Q: The target is an alkyl hydroperoxide reductase/thiol specific antioxidant/Mal allergen protein from Flexistipes, possibly a single domain of it.

Target sequence: MKKTNFRWLILPILIAGAFYITACTDKTDVETGNFTTMNKTGYIHFLEKNKGKVVLVNVFASWCPSCQYEMPLLNNIYSDFKGENFVMIGLSIDKKMNDLSKFIKEYNVDFPIYLGADDLMKHLKVTGVPETFLYDKKGKLVNKTIGPVNENYSEKFKNLL

Starting nanobody, numbered sequentially along the chain: QVQLQESGGGLVQAGGSLRLSCAASGNSISIYAMGWYRQAPGKEREFVAGIGIFGRARYADSVKGRFTISRDNAKNTVYLQMNSLKPEDTAVYYCAVLRNPSNTSVSNVAYWGQGTQVTVSS

Backbone model:
């Protein structure tokens, strides 16, 4: 109920209207379990818009032990590299939004999280979680890691920055 | 599970220095951000310093330029070098494992150490 501000959005255009619901995940979205879904078309546009940057995409689920194990490391990667030519997102395969919300809060995840639509998971040929996709500045997939990343993972993309 | 044991606390005169150590056991700290927190009598536990997996350090404003956090993953140990100590630095100091190095709130802490007393006399 507090996640919408229709009166606020309708007023003077002072803030861009309905587009705010897609721009970023905020504290309200996490608390209510309301997440933006990214489908195949959206993902292709996301990669296109981020050409010129290295892109890291992590496919995960809140119930996955290996995903839980690696999340502190992913938080460190995001914390250290988010101010460079680097973009990072998570694609959740969770079906229970309360579980995803609880996970994000518990692990203090602050990089953007989307729900990965089935057509996107099929497009990426995701067979399990976690899986991590790394794209260079030209939007080319240069690495796919099946299973958790380790403390040396940043070596895979430092040379691409 | 990570267990944390602090050492190196004690009594020191204002202007002095101490080096705190935090020995970790049970698991390697190489995949964790680490931090130091402190709690003075009657006050809430507060962030002092943090260090990411790749060595990037962060400090509370009250200790910047006086304290230095470092880590030695081969020894599974985190350090806090405290210089130019003031009476207001008197507290129990706790080592911590952090879930996110960008979030300094106590709710971000995954594991706490047992604490070591630092007392700075005027």

A: All structures and outcomes here are computed, not measured, with each swap's effect inferred from a model's assessment of the interface.

Q: The first step is A33L, in the binder's CDR1. What happens?

A: It is predicted to be very harmful. The alanine only grazes target N76, and with leucine the model cannot place the nanobody reliably. Slight contact need not mean spare room, and the larger side chain may simply not fit.

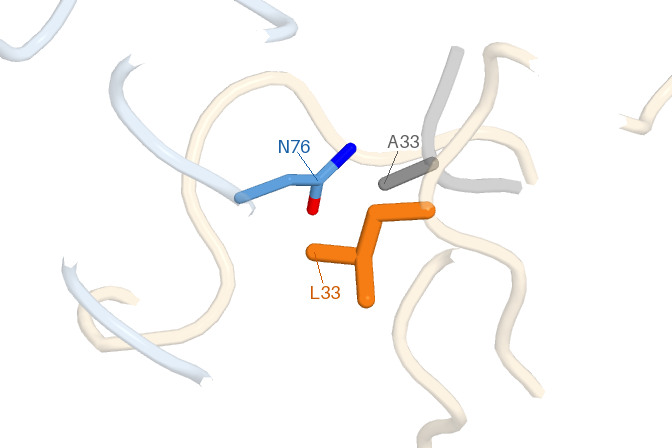
A33L beside target N76, with the old side chain in gray, the new one in orange and target residues in blue. Each close-up shows one of several predicted models, with close polar atoms joined by dashes; a bond that most other predictions lack is treated as absent in the text.

Q: What about I31L, in the same loop?

A: This swap is predicted to be plainly harmful. Leucine rests against target Y69 and E151 just as isoleucine does, while a hydrogen bond between binder N108 and target N108 disappears elsewhere. The different branching might shift the fit, but the local contacts do not explain the result. I31 stays.

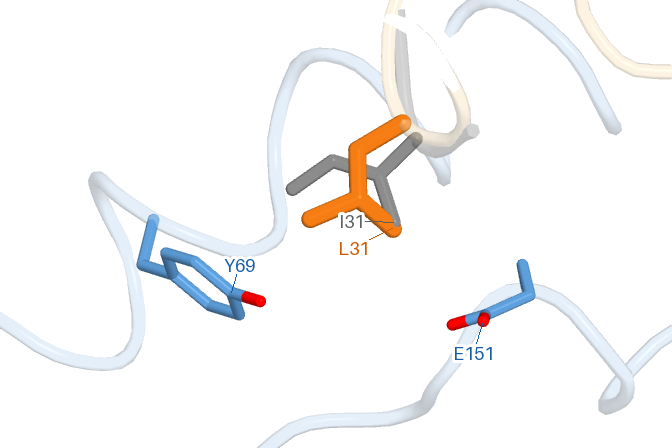
I31L with target Y69 and E151.

Q: How does P101I in CDR3 fare?

A: The prediction is that it is very harmful. Proline lies against N75 and N76 on a target helix, whereas the isoleucine variant has no dependable docking position. Proline's ring restricts the backbone, so it may hold CDR3 in a shape that isoleucine cannot maintain.

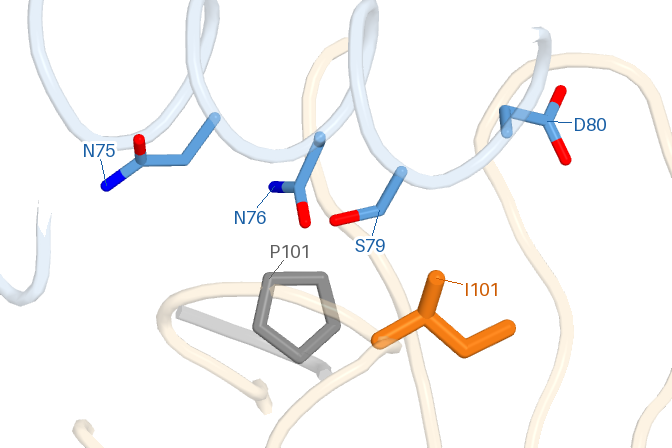
P101I near target N75, N76, S79 and D80.

Q: And S102L, next door?

A: It is predicted to be strongly harmful. Serine hydrogen-bonds to target S79, and with leucine no convincing complex emerges. Leucine's side chain cannot form that bond, and its greasy bulk probably suits this polar spot poorly. The starting sequence remains the best design so far.

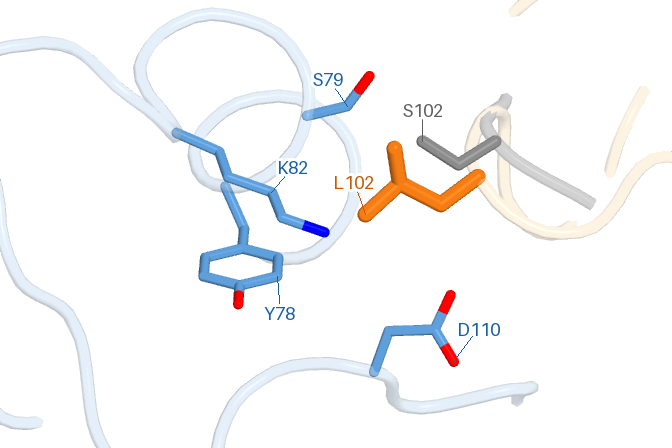
S102L among target Y78, S79, K82 and D110.

Q: What does N108S in the binder's CDR3 do?

A: This one is predicted to be clearly helpful. The binder's asparagine touches and hydrogen-bonds to the target's own N108, a loop residue, while serine only brushes it. Binder N103 also loses its hydrogen bond to that residue. These losses do not explain a gain, though a smaller side chain might let the loop settle more comfortably. N108S is carried forward in the best design so far.

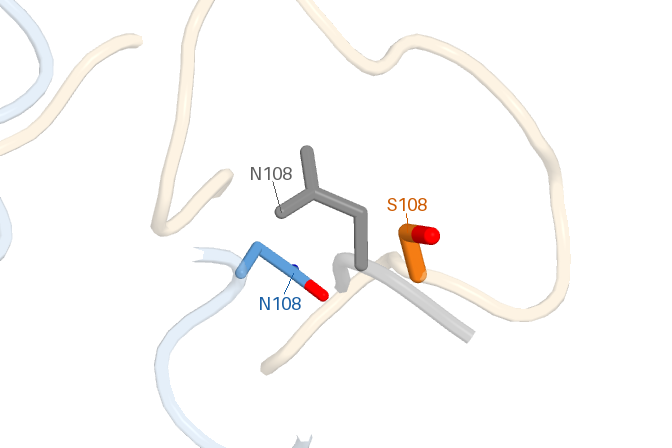
The binder's N108S opposite target N108.

Q: What comes of G52D, in CDR2?

A: It is predicted to be severely harmful. Glycine makes only glancing contact with target N76, and aspartate leaves the model unsure where the nanobody sits. There may be little room for a side chain here, and a negative charge near target D80 could add to the difficulty.

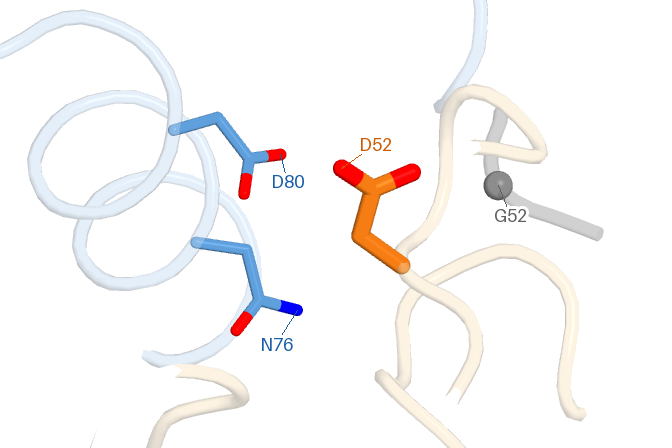
G52D near target N76 and D80.

Q: How about F54L, also in CDR2?

A: The swap is predicted to be very harmful. Phenylalanine spreads across target N76, I77, D80 and S154. Leucine keeps D80 and touches F81, but loses the rest. Both side chains are hydrophobic, so the likely difference is the broad, flat ring, which reaches across this helical surface better.

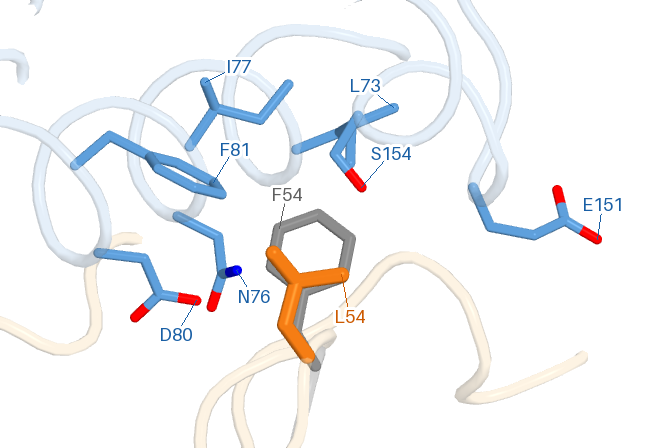
F54L with target L73, N76, I77, D80, F81, E151 and S154.

Q: What if the step is R56G?

A: That CDR2 swap is predicted to be strongly harmful. Arginine donates a hydrogen bond to the backbone of target D80, and the glycine variant cannot be docked with any certainty. A long, positive side chain plausibly suits this acidic region, and glycine offers neither reach nor charge.

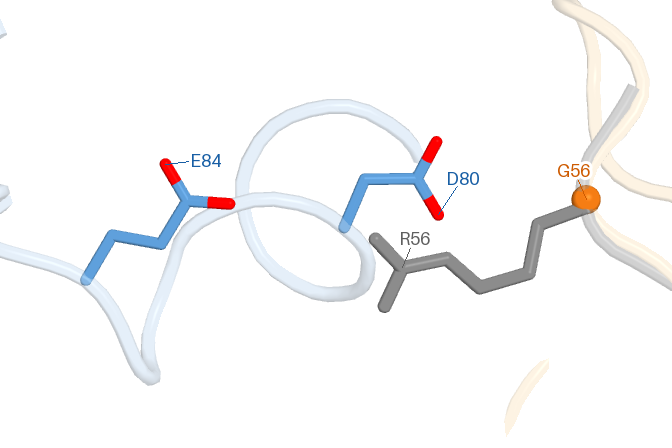
R56G, laid onto the earlier design's pose, with target D80 and E84.

Q: Back at binder position 52, what does G52P do?

A: It is predicted to be plainly harmful, though less so than aspartate. Like glycine, proline just skims target N76. Binder F54 gains a backbone hydrogen bond to N76 but loses touch with target S154, and binder R99 gains contact with target P72 and a salt bridge to E106.

Added contacts therefore do not guarantee a better design. Both replacements would fit a need for glycine's small size or backbone freedom, and G52 stays.

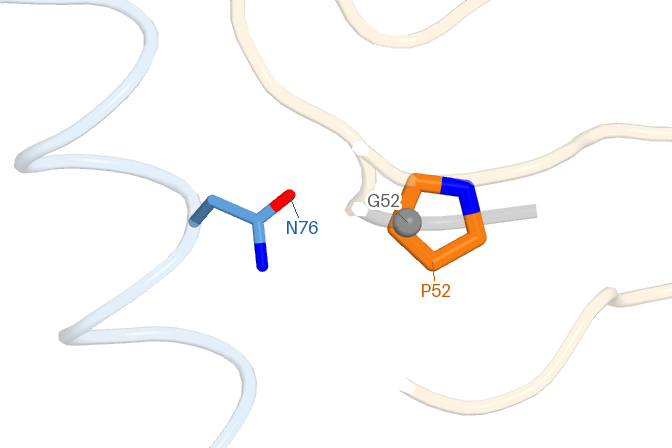
G52P beside target N76.

Q: What is the outcome of R99A, in CDR3?

A: The model predicts it to be very harmful. Arginine lies against target Y107 and hydrogen-bonds to the backbone of E106, while its own backbone bonds to target N75. With alanine, no trustworthy arrangement is found. Alanine could in principle keep the N75 bond, which suggests that the missing side chain is what matters.

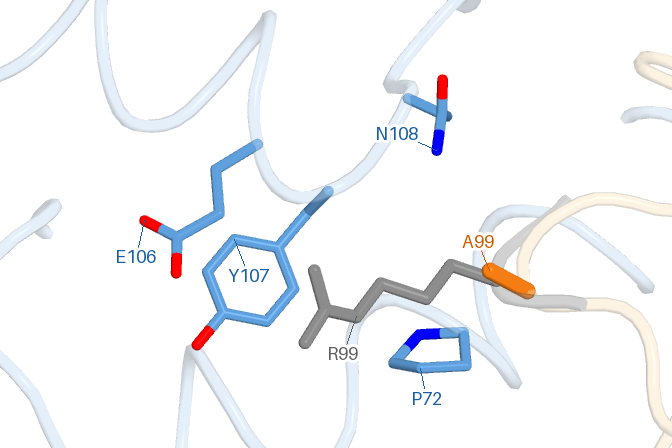
R99A with target P72, E106, Y107 and N108.

Q: And R56W, in CDR2?

A: It is predicted to be severely harmful. In place of arginine's hydrogen bond to the backbone of target D80, tryptophan yields no reliable complex. Taken with the glycine result, this suggests that bulk is not enough here, and that arginine's charge or flexible, hydrogen-bonding tip is needed.

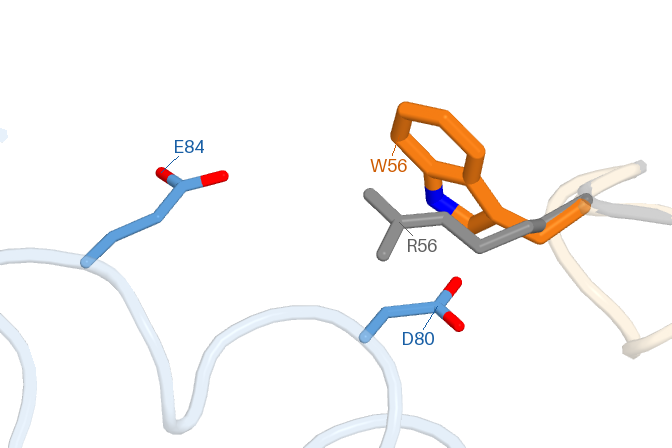
R56W, laid onto the earlier design's pose, with target D80 and E84.

Q: What does Y32F in CDR1 change?

A: It is predicted to be harmless, with no real gain either. Both rings sit against target P72, a common pairing between aromatic residues and proline, so the hydroxyl appears dispensable. The best design so far keeps Y32 and still carries only N108S.

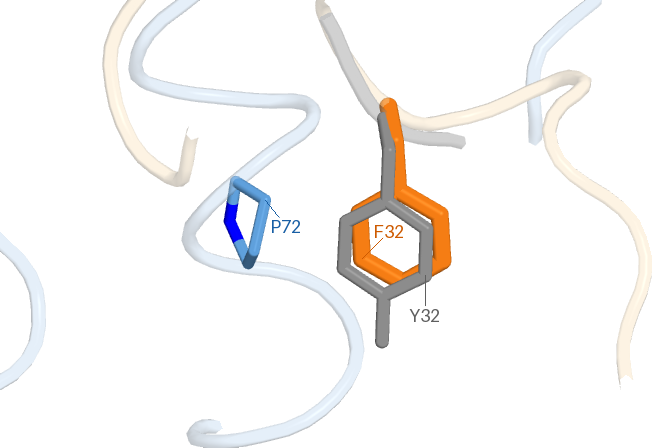
Y32F beside target P72.

Q: How does S102D in CDR3 turn out?

A: This swap is predicted to be clearly helpful. Aspartate keeps serine's hydrogen bond to target S79, nestles against that residue and adds a salt bridge to target K82. Binder P101 now reaches S79 too.

The new charge sits close to the target's negative D110, but the gains apparently outweigh any repulsion. Leucine offers neither the hydrogen bond nor the salt bridge, which fits its opposite outcome. S102D joins N108S in the best design so far.

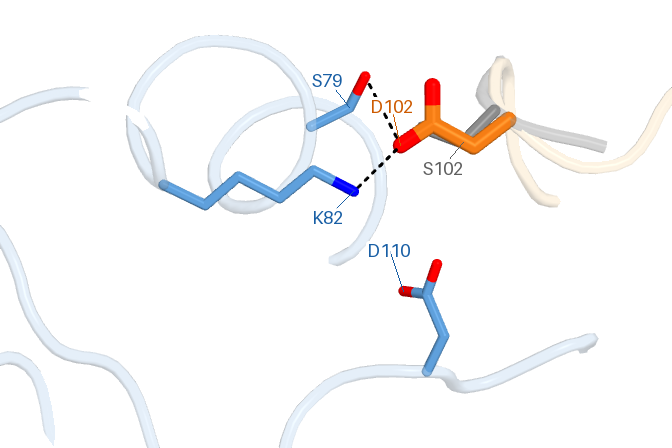
S102D with target S79, K82 and D110.

Q: What about R99Y, in the same loop?

A: The prediction is that it is plainly helpful. In the best design so far, arginine lies along target P72, E106 and Y107, with a salt bridge to E106 and a hydrogen bond to its backbone. Tyrosine gives up those polar links but covers the same residues and keeps the backbone bond to target N75. Elsewhere, binder N103 loses contact with target N108.

Alongside the alanine result, this suggests that covering the patch matters more than charge, and a rigid ring may do it better. R99Y is carried forward with N108S/S102D.

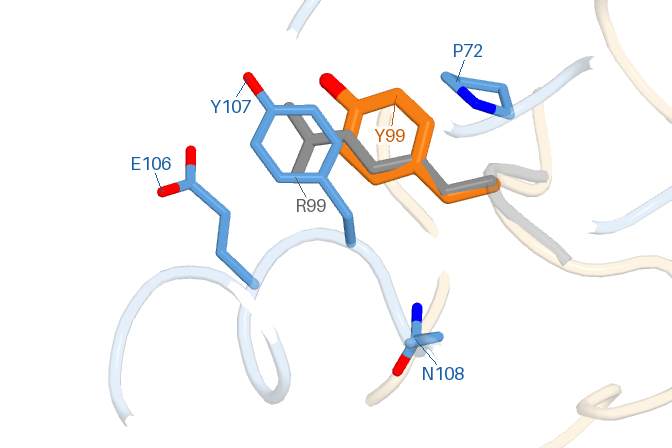
R99Y with target P72, E106, Y107 and N108.

Q: What happens with A33W, in CDR1?

A: It is predicted to be very harmful. Alanine sits at the fringe of target N76, and tryptophan leaves the nanobody without a credible placement. Leucine has the same effect, so this position probably lacks room for a large side chain.

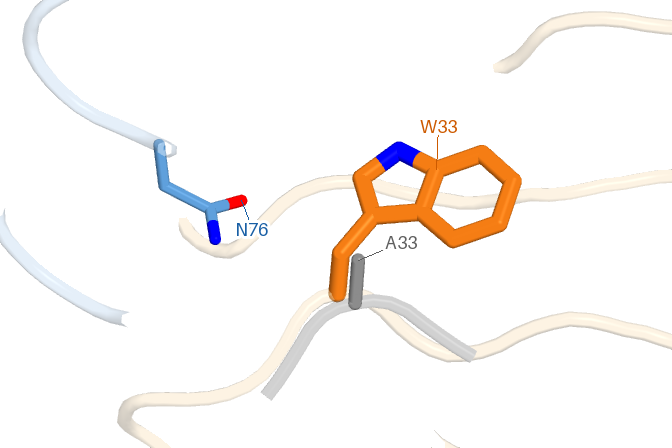
A33W beside target N76.

Q: How does F54Y in CDR2 compare?

A: This one is predicted to be harmless, leaving the design about level. Phenylalanine here contacts target N76, I77, D80, F81 and S154. Tyrosine keeps I77, D80 and F81, and trades the others for a hydrogen bond to the backbone of target E151. Since leucine fares so poorly, the aromatic ring looks like the important feature. F54 stays.

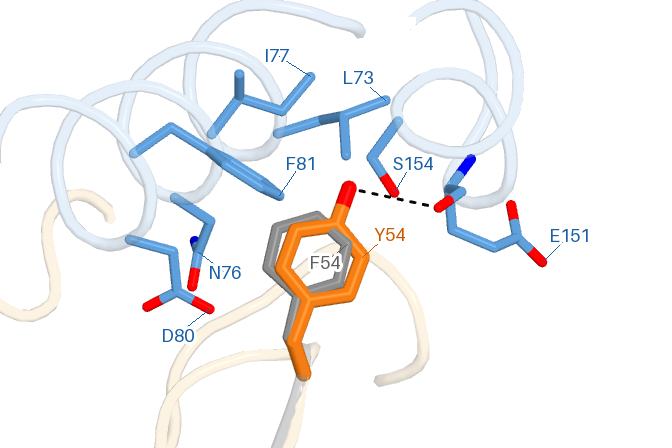
F54Y with target L73, N76, I77, D80, F81, E151 and S154.

Q: And its neighbor, with I53V?

A: The swap is predicted to be neutral. Valine retains isoleucine's contact and backbone hydrogen bond with target N76, but the shorter side chain no longer reaches target L73. Binder F54 also loses contact with target S154. Those outer contacts seem to contribute little, and with nothing gained, I53 stays.

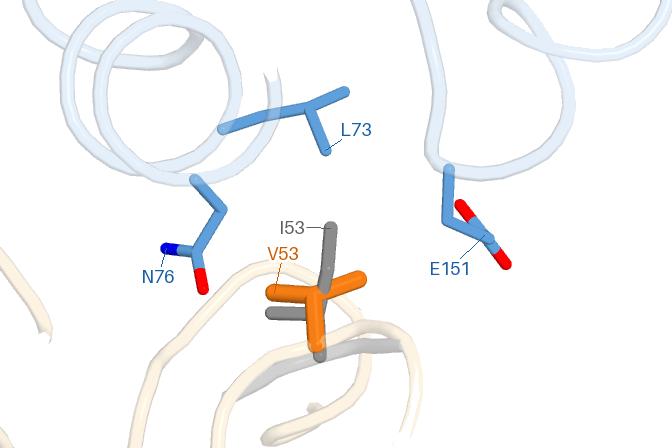
I53V with target L73, N76 and E151.

Q: Which design is best overall?

A: The one carrying R99Y/S102D/N108S, all in CDR3. Its modelled interface is confident and is predicted to be far better than the starting one, though whether it really binds is unknown.

Final sequence: QVQLQESGGGLVQAGGSLRLSCAASGNSISIYAMGWYRQAPGKEREFVAGIGIFGRARYADSVKGRFTISRDNAKNTVYLQMNSLKPEDTAVYYCAVLYNPDNTSVSSVAYWGQGTQVTVSS

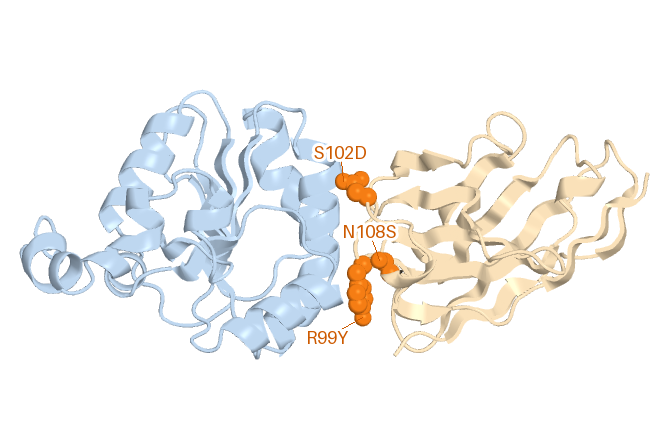
The whole final complex, with the target in pale blue, the binder in pale orange and the side chains that differ from the start as orange spheres.

Q: What does this target want from a binder?

A: The predictions favor covering the helical surface from target Y69 to K82, together with the patch from E106 to D110. Aromatic rings suit binder position 54, against target I77, D80 and F81, and position 99, where tyrosine covers target P72, E106 and Y107. Either tyrosine or phenylalanine serves at binder position 32, over target P72.

They also favor matched charges. Binder D102 pairs with target K82 and hydrogen-bonds to S79, while binder R56 forms a salt bridge with target D80 in the final model. Binder N100 hydrogen-bonds to target D110 and the backbone of target N108, but no swap tests its importance.

Around target N76, the model prefers the binder's compact A33, G52 and P101, and accepts isoleucine or valine at 53. It also prefers isoleucine to leucine at binder position 31, and serine to asparagine at 108.

The changes to avoid in the binder, by these predictions, are adding bulk at 33, replacing G52, P101 or R56, removing the ring at 54, trimming 99 to alanine and putting a greasy side chain such as leucine at 102.